Scientist: The starting design is a 69-residue minibinder: DDDDEEEDEELKREAEEVMRRQERVYERFKREFEEGGELSPEEKAQKKLFLAVVIVQIILFLLAAAANQ
Its target is a probable tellurium resistance protein from bacteria: MSFSGTFTNWLKNTQASLRDQVKKFQNRDFMDAVVAGCALVAAADGHIESSEKQKMASYINRSEELKVFDMNDVISRFNHFVSGFEFDHGVGKMEALKAIGKLKNNPEAARILIGVCCAIGAADGDFDEKEKIIVREICQTVNLNPADFQL

Backbone model:
């Protein structure tokens, strides 16, 4: 199934919880944690070159549906973590998990983070073992049980 | 109560609008990468990163809408 279908089903199933989290979350630590988790999952099978960042920004800027959103801050946060992975994968991973760990005392925020990571992992129809290993580490970093997410 | 119901309905409409925008973006993204042939591991990573950027922007949009209430 397409990544859009998987994300849509996740959003519908968590709509009430998402509403509560949206009302409670006005802090940068949540955003940094979600970006860090998504970057780890996206890079699990392959490296993301920093030169591809301009291609991504150009593609987003050409999308009529996204022009109403200012995507520059989000792209900049992703570039930060991706550049860390390029510099030193182990150090970059540790910095991403540190950002994620800021949610360990907020289980509602942490559950949303895990849900987004699972949606990214399943986007092409296969949630492979390398991606599951990363999401299990994220679960442990935020004090959640991977089994609750079928991991 | 009635206030909670109206907020739930408003969030649902916003989420549906965002999902429709997402589907158009995904179809355009998919078309561009399928023209390049079979995806390498690096191309798959780039595709997932693009999806992650859009998902995070959706979350930021919902947070901004809640903050403006």
How does the binder sit?

Colleague: It has no reliable placement on the target. All the structures and binding effects we discuss are inferred by computation, not observed in experiments.

Scientist: What impact does Q22V, in the binder's first helix, have on binding strength?

Colleague: Without a settled pose, Gln22 has no contacts to assign. Predicted binding strength increases, and this becomes the baseline, the design later mutations build on. Val22 makes no consistent target contact, so the contacts don't explain the gain.

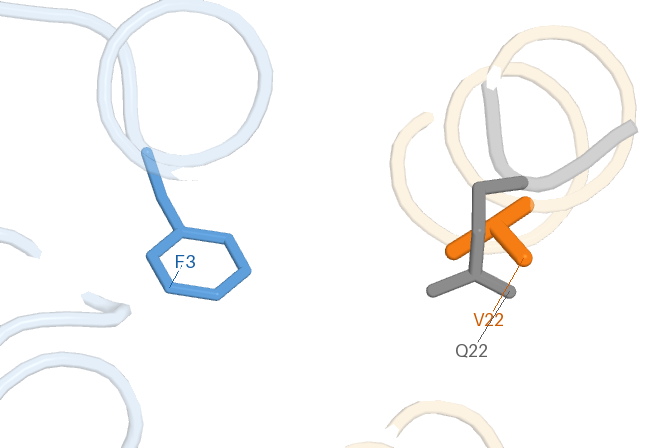
Q22V is shown with the old side chain in gray, the new one in orange and target Phe3 in blue. These views use one predicted model apiece and draw its polar contacts as dashes; the description keeps to bonds found in a majority of the models.

Scientist: Is R21K tolerated without loss of affinity?

Colleague: Arg21, in the first helix, rests against target Glu65 and hydrogen-bonds to its backbone. The mutation is tolerated, with predicted affinity about unchanged, so the baseline stays. Lys21 still touches Glu65 without that bond, suggesting the bond matters little.

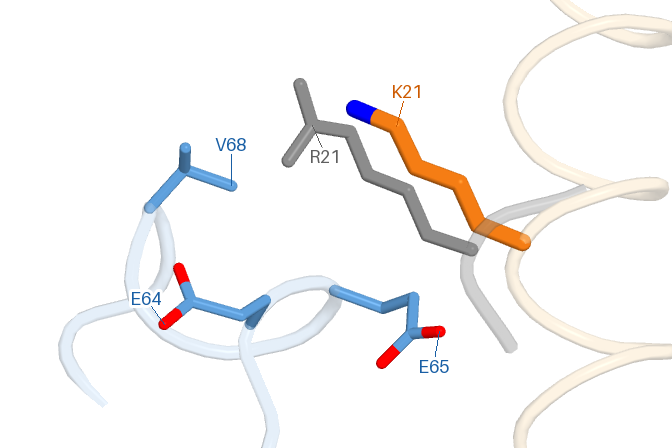
R21K is shown with target Glu64, Glu65 and Val68.

Scientist: After E16A, how well does the binder bind?

Colleague: Glu16, in the first helix, forms a salt bridge with target Lys12. Expected binding is about as before, and the mutation isn't kept. Ala16 has no lasting target contact, so the bridge seems dispensable.

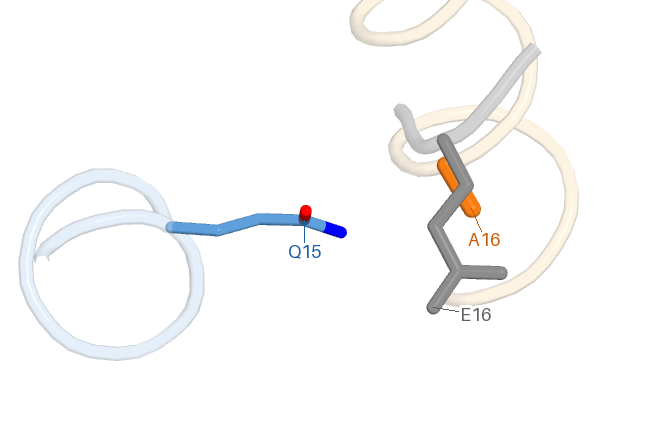
E16A is shown with target Gln15, the old binder overlaid on the new pose.

Scientist: Tighter or looser binding after M19T?

Colleague: Met19, in the same helix, lies against target Thr8 and Leu11. Predicted binding is neither, really, and the baseline stands. Thr19 keeps Leu11 and hydrogen-bonds to target Gln15, perhaps offsetting the lost packing.

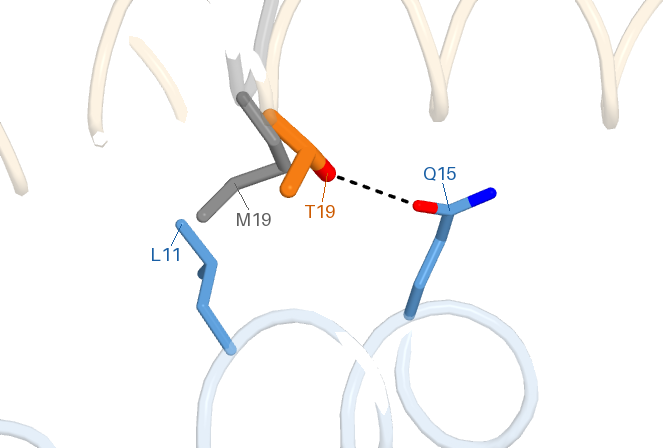
M19T is shown with target Leu11 and Gln15, the old binder overlaid on the new pose.

Scientist: Does I58F/I59L/L63P, in the second helix, improve affinity?

Colleague: Ile58 has no regular partner, Ile59 touches target Met31, and Leu63 meets target Leu18, Val22 and Phe30. Predicted affinity improves, and all three mutations join the baseline. Phe58 reaches target Leu66 and Phe69, Leu59 keeps Met31, and Pro63 keeps only Val22. The aromatic ring may bury more hydrophobic surface, but this step can't separate the three contributions.

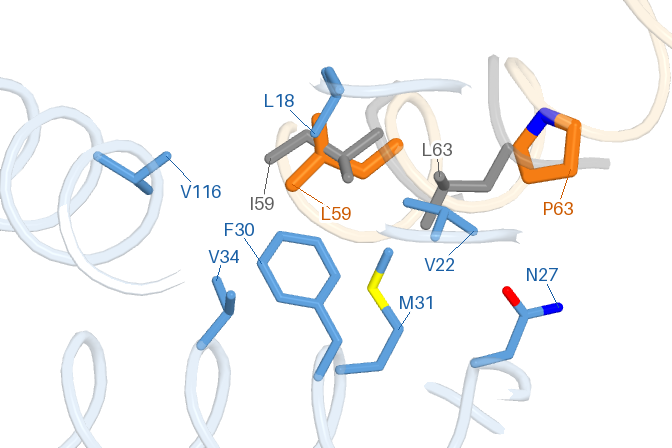
I59L/L63P is shown with target residues including Leu18, Val22, Phe30 and Met31.

Scientist: Classify the effect of V25A on affinity: enhancing, neutral or detrimental?

Colleague: Val25, in the first helix, only grazes target Leu66. The computed effect is strongly enhancing, and the mutation joins the baseline. Ala25 settles against Leu66, while distant binder Asp8 gains target Ser17 and Leu18, including a backbone hydrogen bond. The smaller side chain may let the whole helix seat better, although binder Met19 and Tyr26 give up some contacts.

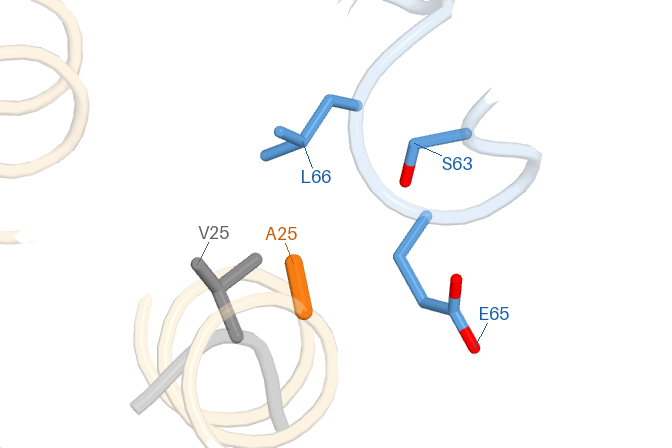
V25A is shown with target Ser63, Glu65 and Leu66, the old binder overlaid on the new pose.

Scientist: What does F29L do to binding strength?

Colleague: Phe29, a turn further along, packs against target Tyr59 and hydrogen-bonds to it through the binder backbone. Predicted strength decreases sharply, so Phe29 stays. Leu29 still touches Tyr59, but the bond goes, as do binder Asp8's contacts with target Ser17 and Leu18. New salt bridges form elsewhere, yet the ring seems more valuable, perhaps for positioning the helix.

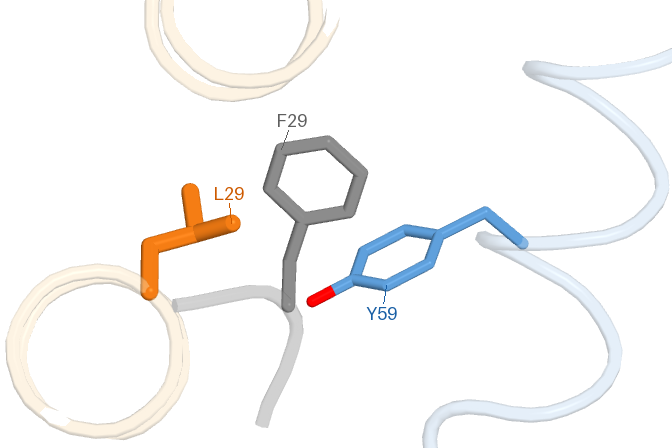
F29L is shown with target Tyr59, the old binder overlaid on the new pose.

Scientist: Is D8E tolerated without loss of affinity?

Colleague: Asp8, early in the first helix, touches target Ser17 and Leu18 and hydrogen-bonds to the backbone of Leu18 and Arg19. Much of the predicted affinity is lost, so Asp8 stays. Glu8 holds only Leu18, and binder Ala15, Glu16 and Val22 lose packing. In this setting, the extra methylene may displace the helix.

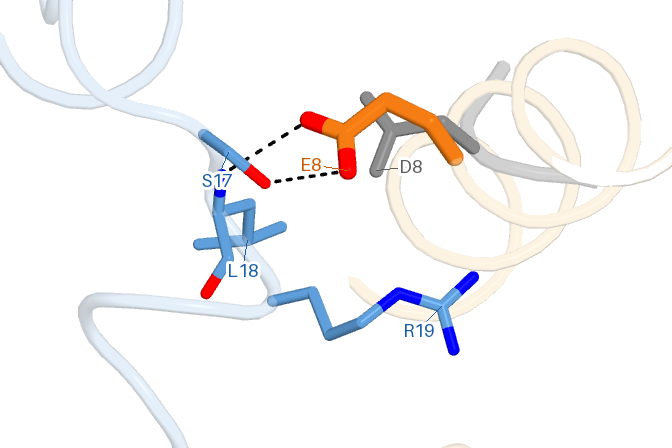
D8E is shown with target Ser17, Leu18 and Arg19.

Scientist: After V56W, how well does it bind?

Colleague: Val56, in the second helix, nestles among target Val35, Val74 and Phe78. Expected binding is far weaker, and the mutation is dropped. No dependable pose emerges, probably because tryptophan is too bulky for that space.

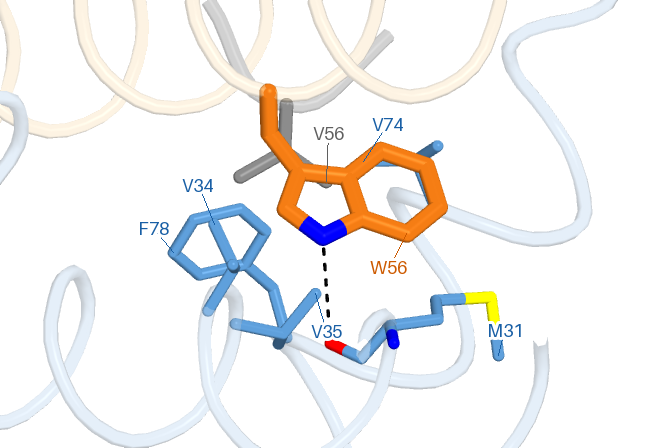
V56W is shown with target residues including Val35, Val74 and Phe78.

Scientist: Tighter or looser after D8E/L11F/Q46A?

Colleague: Asp8 holds target Ser17 through Arg19, binder Leu11 touches target Leu18 and Arg19, and second-helix Gln46 hydrogen-bonds to target Glu52. Modelled binding hardly moves, so the baseline stands. Glu8 now keeps both backbone bonds, Phe11 adds target Val22, and Ala46 touches Glu52 without bonding. Since D8E alone is costly, one or both companions apparently compensate.

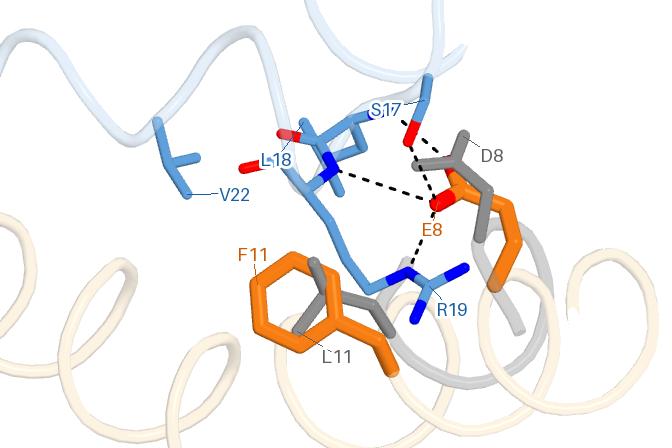
D8E/L11F is shown with target Ser17, Leu18, Arg19 and Val22.

Scientist: Tell me whether A52E/L60R/L62R improves affinity.

Colleague: Along the second helix, Ala52 meets target Phe78, Leu60 meets target Met31, and Leu62 meets target Phe7, Val22 and Phe25. Predicted affinity drops steeply, and none is kept. The variant cannot be placed reliably. Burying charges against hydrophobic partners is the likely cost, though no single mutation can be blamed.

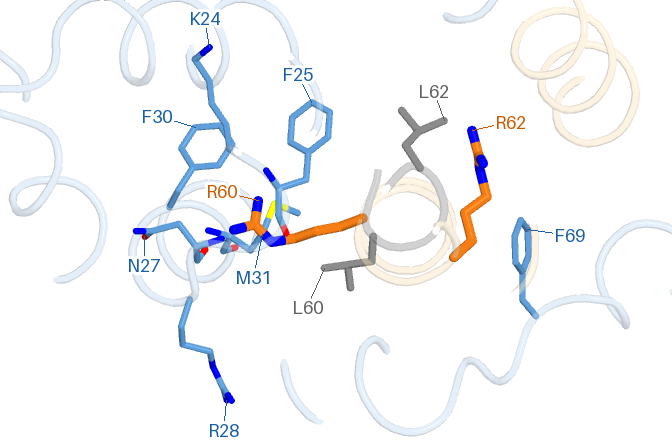
L60R/L62R is overlaid on the earlier pose, with target residues including Phe25, Met31 and Phe69.

Scientist: Is P41L enhancing, neutral or detrimental?

Colleague: Pro41, near the start of the second helix, just brushes target Asp45 and Gly46. The computed effect is strongly detrimental, so proline stays. Leu41 finds no stable partner, and binder Lys44, Ala45 and Gln46 lose interactions with target Asp45, Gly46 and Glu52, respectively. Proline often suits a helix's first turn and may position these neighbours.

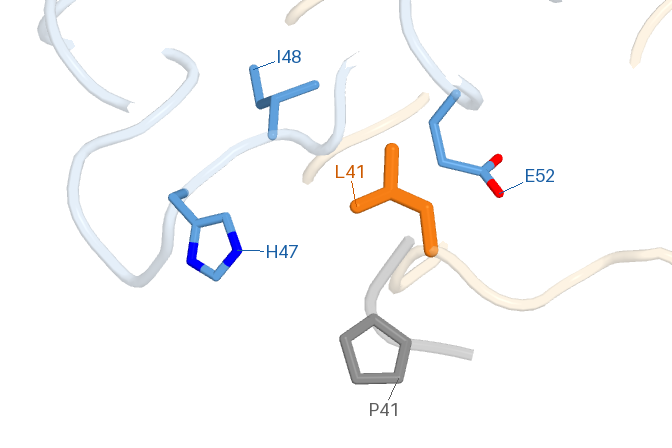
P41L is shown with target His47, Ile48 and Glu52, the old binder overlaid on the new pose.

Scientist: Identify the impact of V53I on binding strength.

Colleague: Val53, in the second helix, contacts target Met56, Val74 and Phe78. Predicted strength is essentially unaffected, and the baseline stays. Ile53 keeps Val74 and Phe78, suggesting room for a slightly larger hydrophobic side chain.

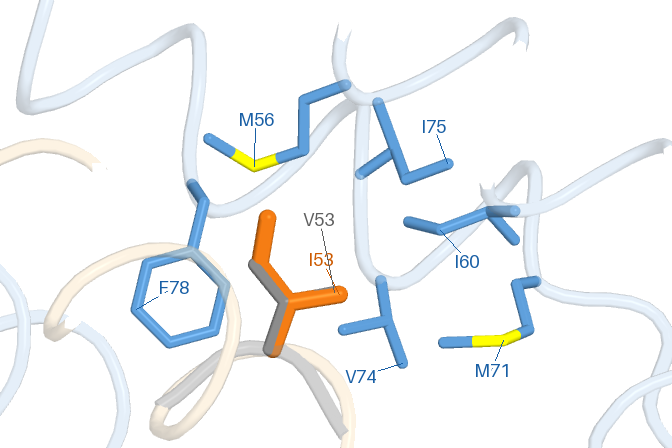
V53I is shown with target residues including Met56, Val74 and Phe78.

Scientist: Is D8L/R28A/A45N tolerated?

Colleague: Asp8 bonds to the target backbone at Leu18 and Arg19, Arg28 forms a salt bridge with target Glu65, and Ala45 fits against target Gly46 and Ile48. Predicted affinity falls greatly, and the set is discarded. There is no trustworthy pose. Lost polar interactions or crowding at binder position 45 could each contribute.

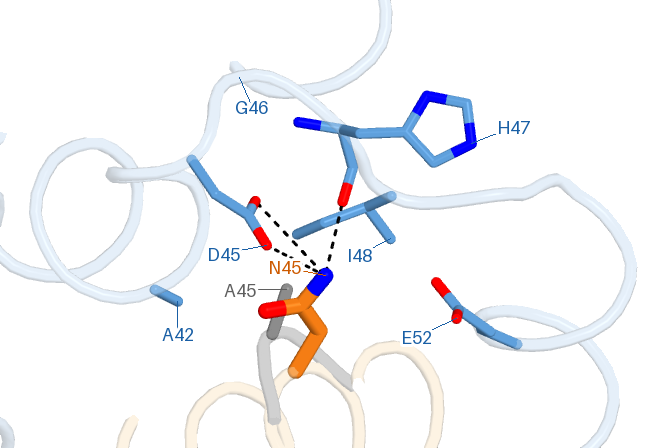
A45N is shown with target residues including Gly46, His47 and Ile48.

Scientist: How well does it bind after E16W/M19N/Q46Y?

Colleague: In this baseline, Glu16 touches target Leu11, Met19 lies against target Phe3, Ser4 and Phe7, and Gln46 bonds to target Glu52. Expected binding is much poorer, so none carries forward. The pose changes: Trp16 has no steady partner, Asn19 loses Phe3, and Tyr46 meets target Met56, Ile60 and Phe78 while hydrogen-bonding to Asn79. Altered bulk and polarity may drive the shift, but the individual effects are unresolved.

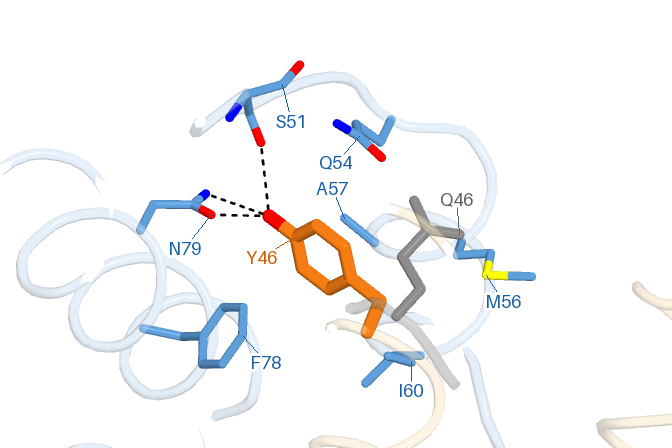
Q46Y is shown with target residues including Met56, Ile60, Phe78 and Asn79, the old binder overlaid on the new pose.

Scientist: Tighter or looser after E42S?

Colleague: Glu42, early in the second helix, skims target Gly46 and His47. Predicted binding is about the same, and the baseline stays. Ser42 hydrogen-bonds to target Glu52 and the His47 backbone, perhaps merely replacing bonds to water.

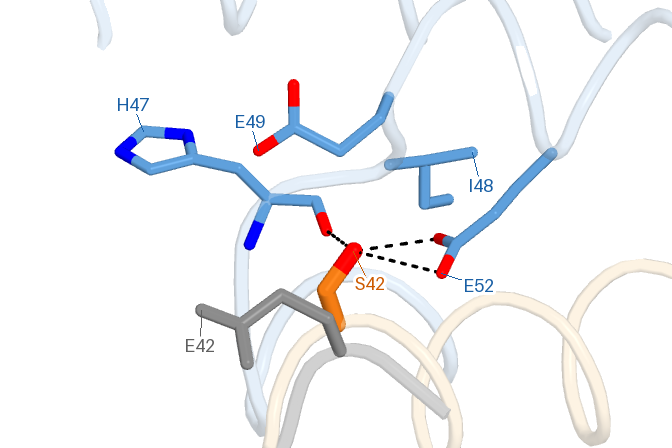
E42S is shown with target His47, Ile48, Glu49 and Glu52.

Scientist: Which design is best overall?

Colleague: The one carrying Q22V/V25A/I58F/I59L/L63P, which has a confidently modelled interface and far better predicted binding than the start: DDDDEEEDEELKREAEEVMRRVERAYERFKREFEEGGELSPEEKAQKKLFLAVVIVQFLLFLPAAAANQ

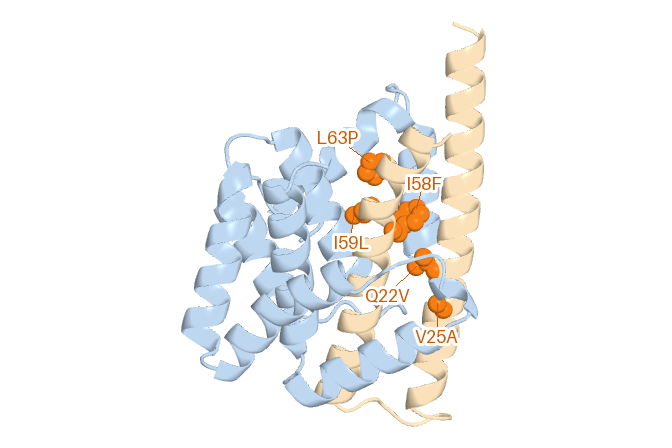
The final complex shows the target in pale blue and the binder in pale orange, with side chains that differ from the start as orange spheres.

Scientist: What does this target want from a binder?

Colleague: The predictions favor a hydrophobic second helix. Binder Ala52, Val53 and Val56 gather around target Phe78, while Phe58, Leu59, Leu60, Leu62 and Pro63 cover target Phe7, Val22, Phe25 and Met31. Near that helix's start, they favor Pro41, and binder Lys47 and Lys48 pair with acidic target residues, including Asp126.

On the first helix, they favor valine at 22 against target Phe69, a small alanine at 25 against target Leu66, and an aromatic ring at 29 against target Tyr59. Position 8 suits a carboxylate that reaches the target backbone at both Leu18 and Arg19.

They argue against great bulk at binder position 56, several charges in the hydrophobic stretch, leucine at 29 or 41, and lengthening Asp8 on its own. Extra hydrogen bonds around binder position 42 bring no clear predicted gain.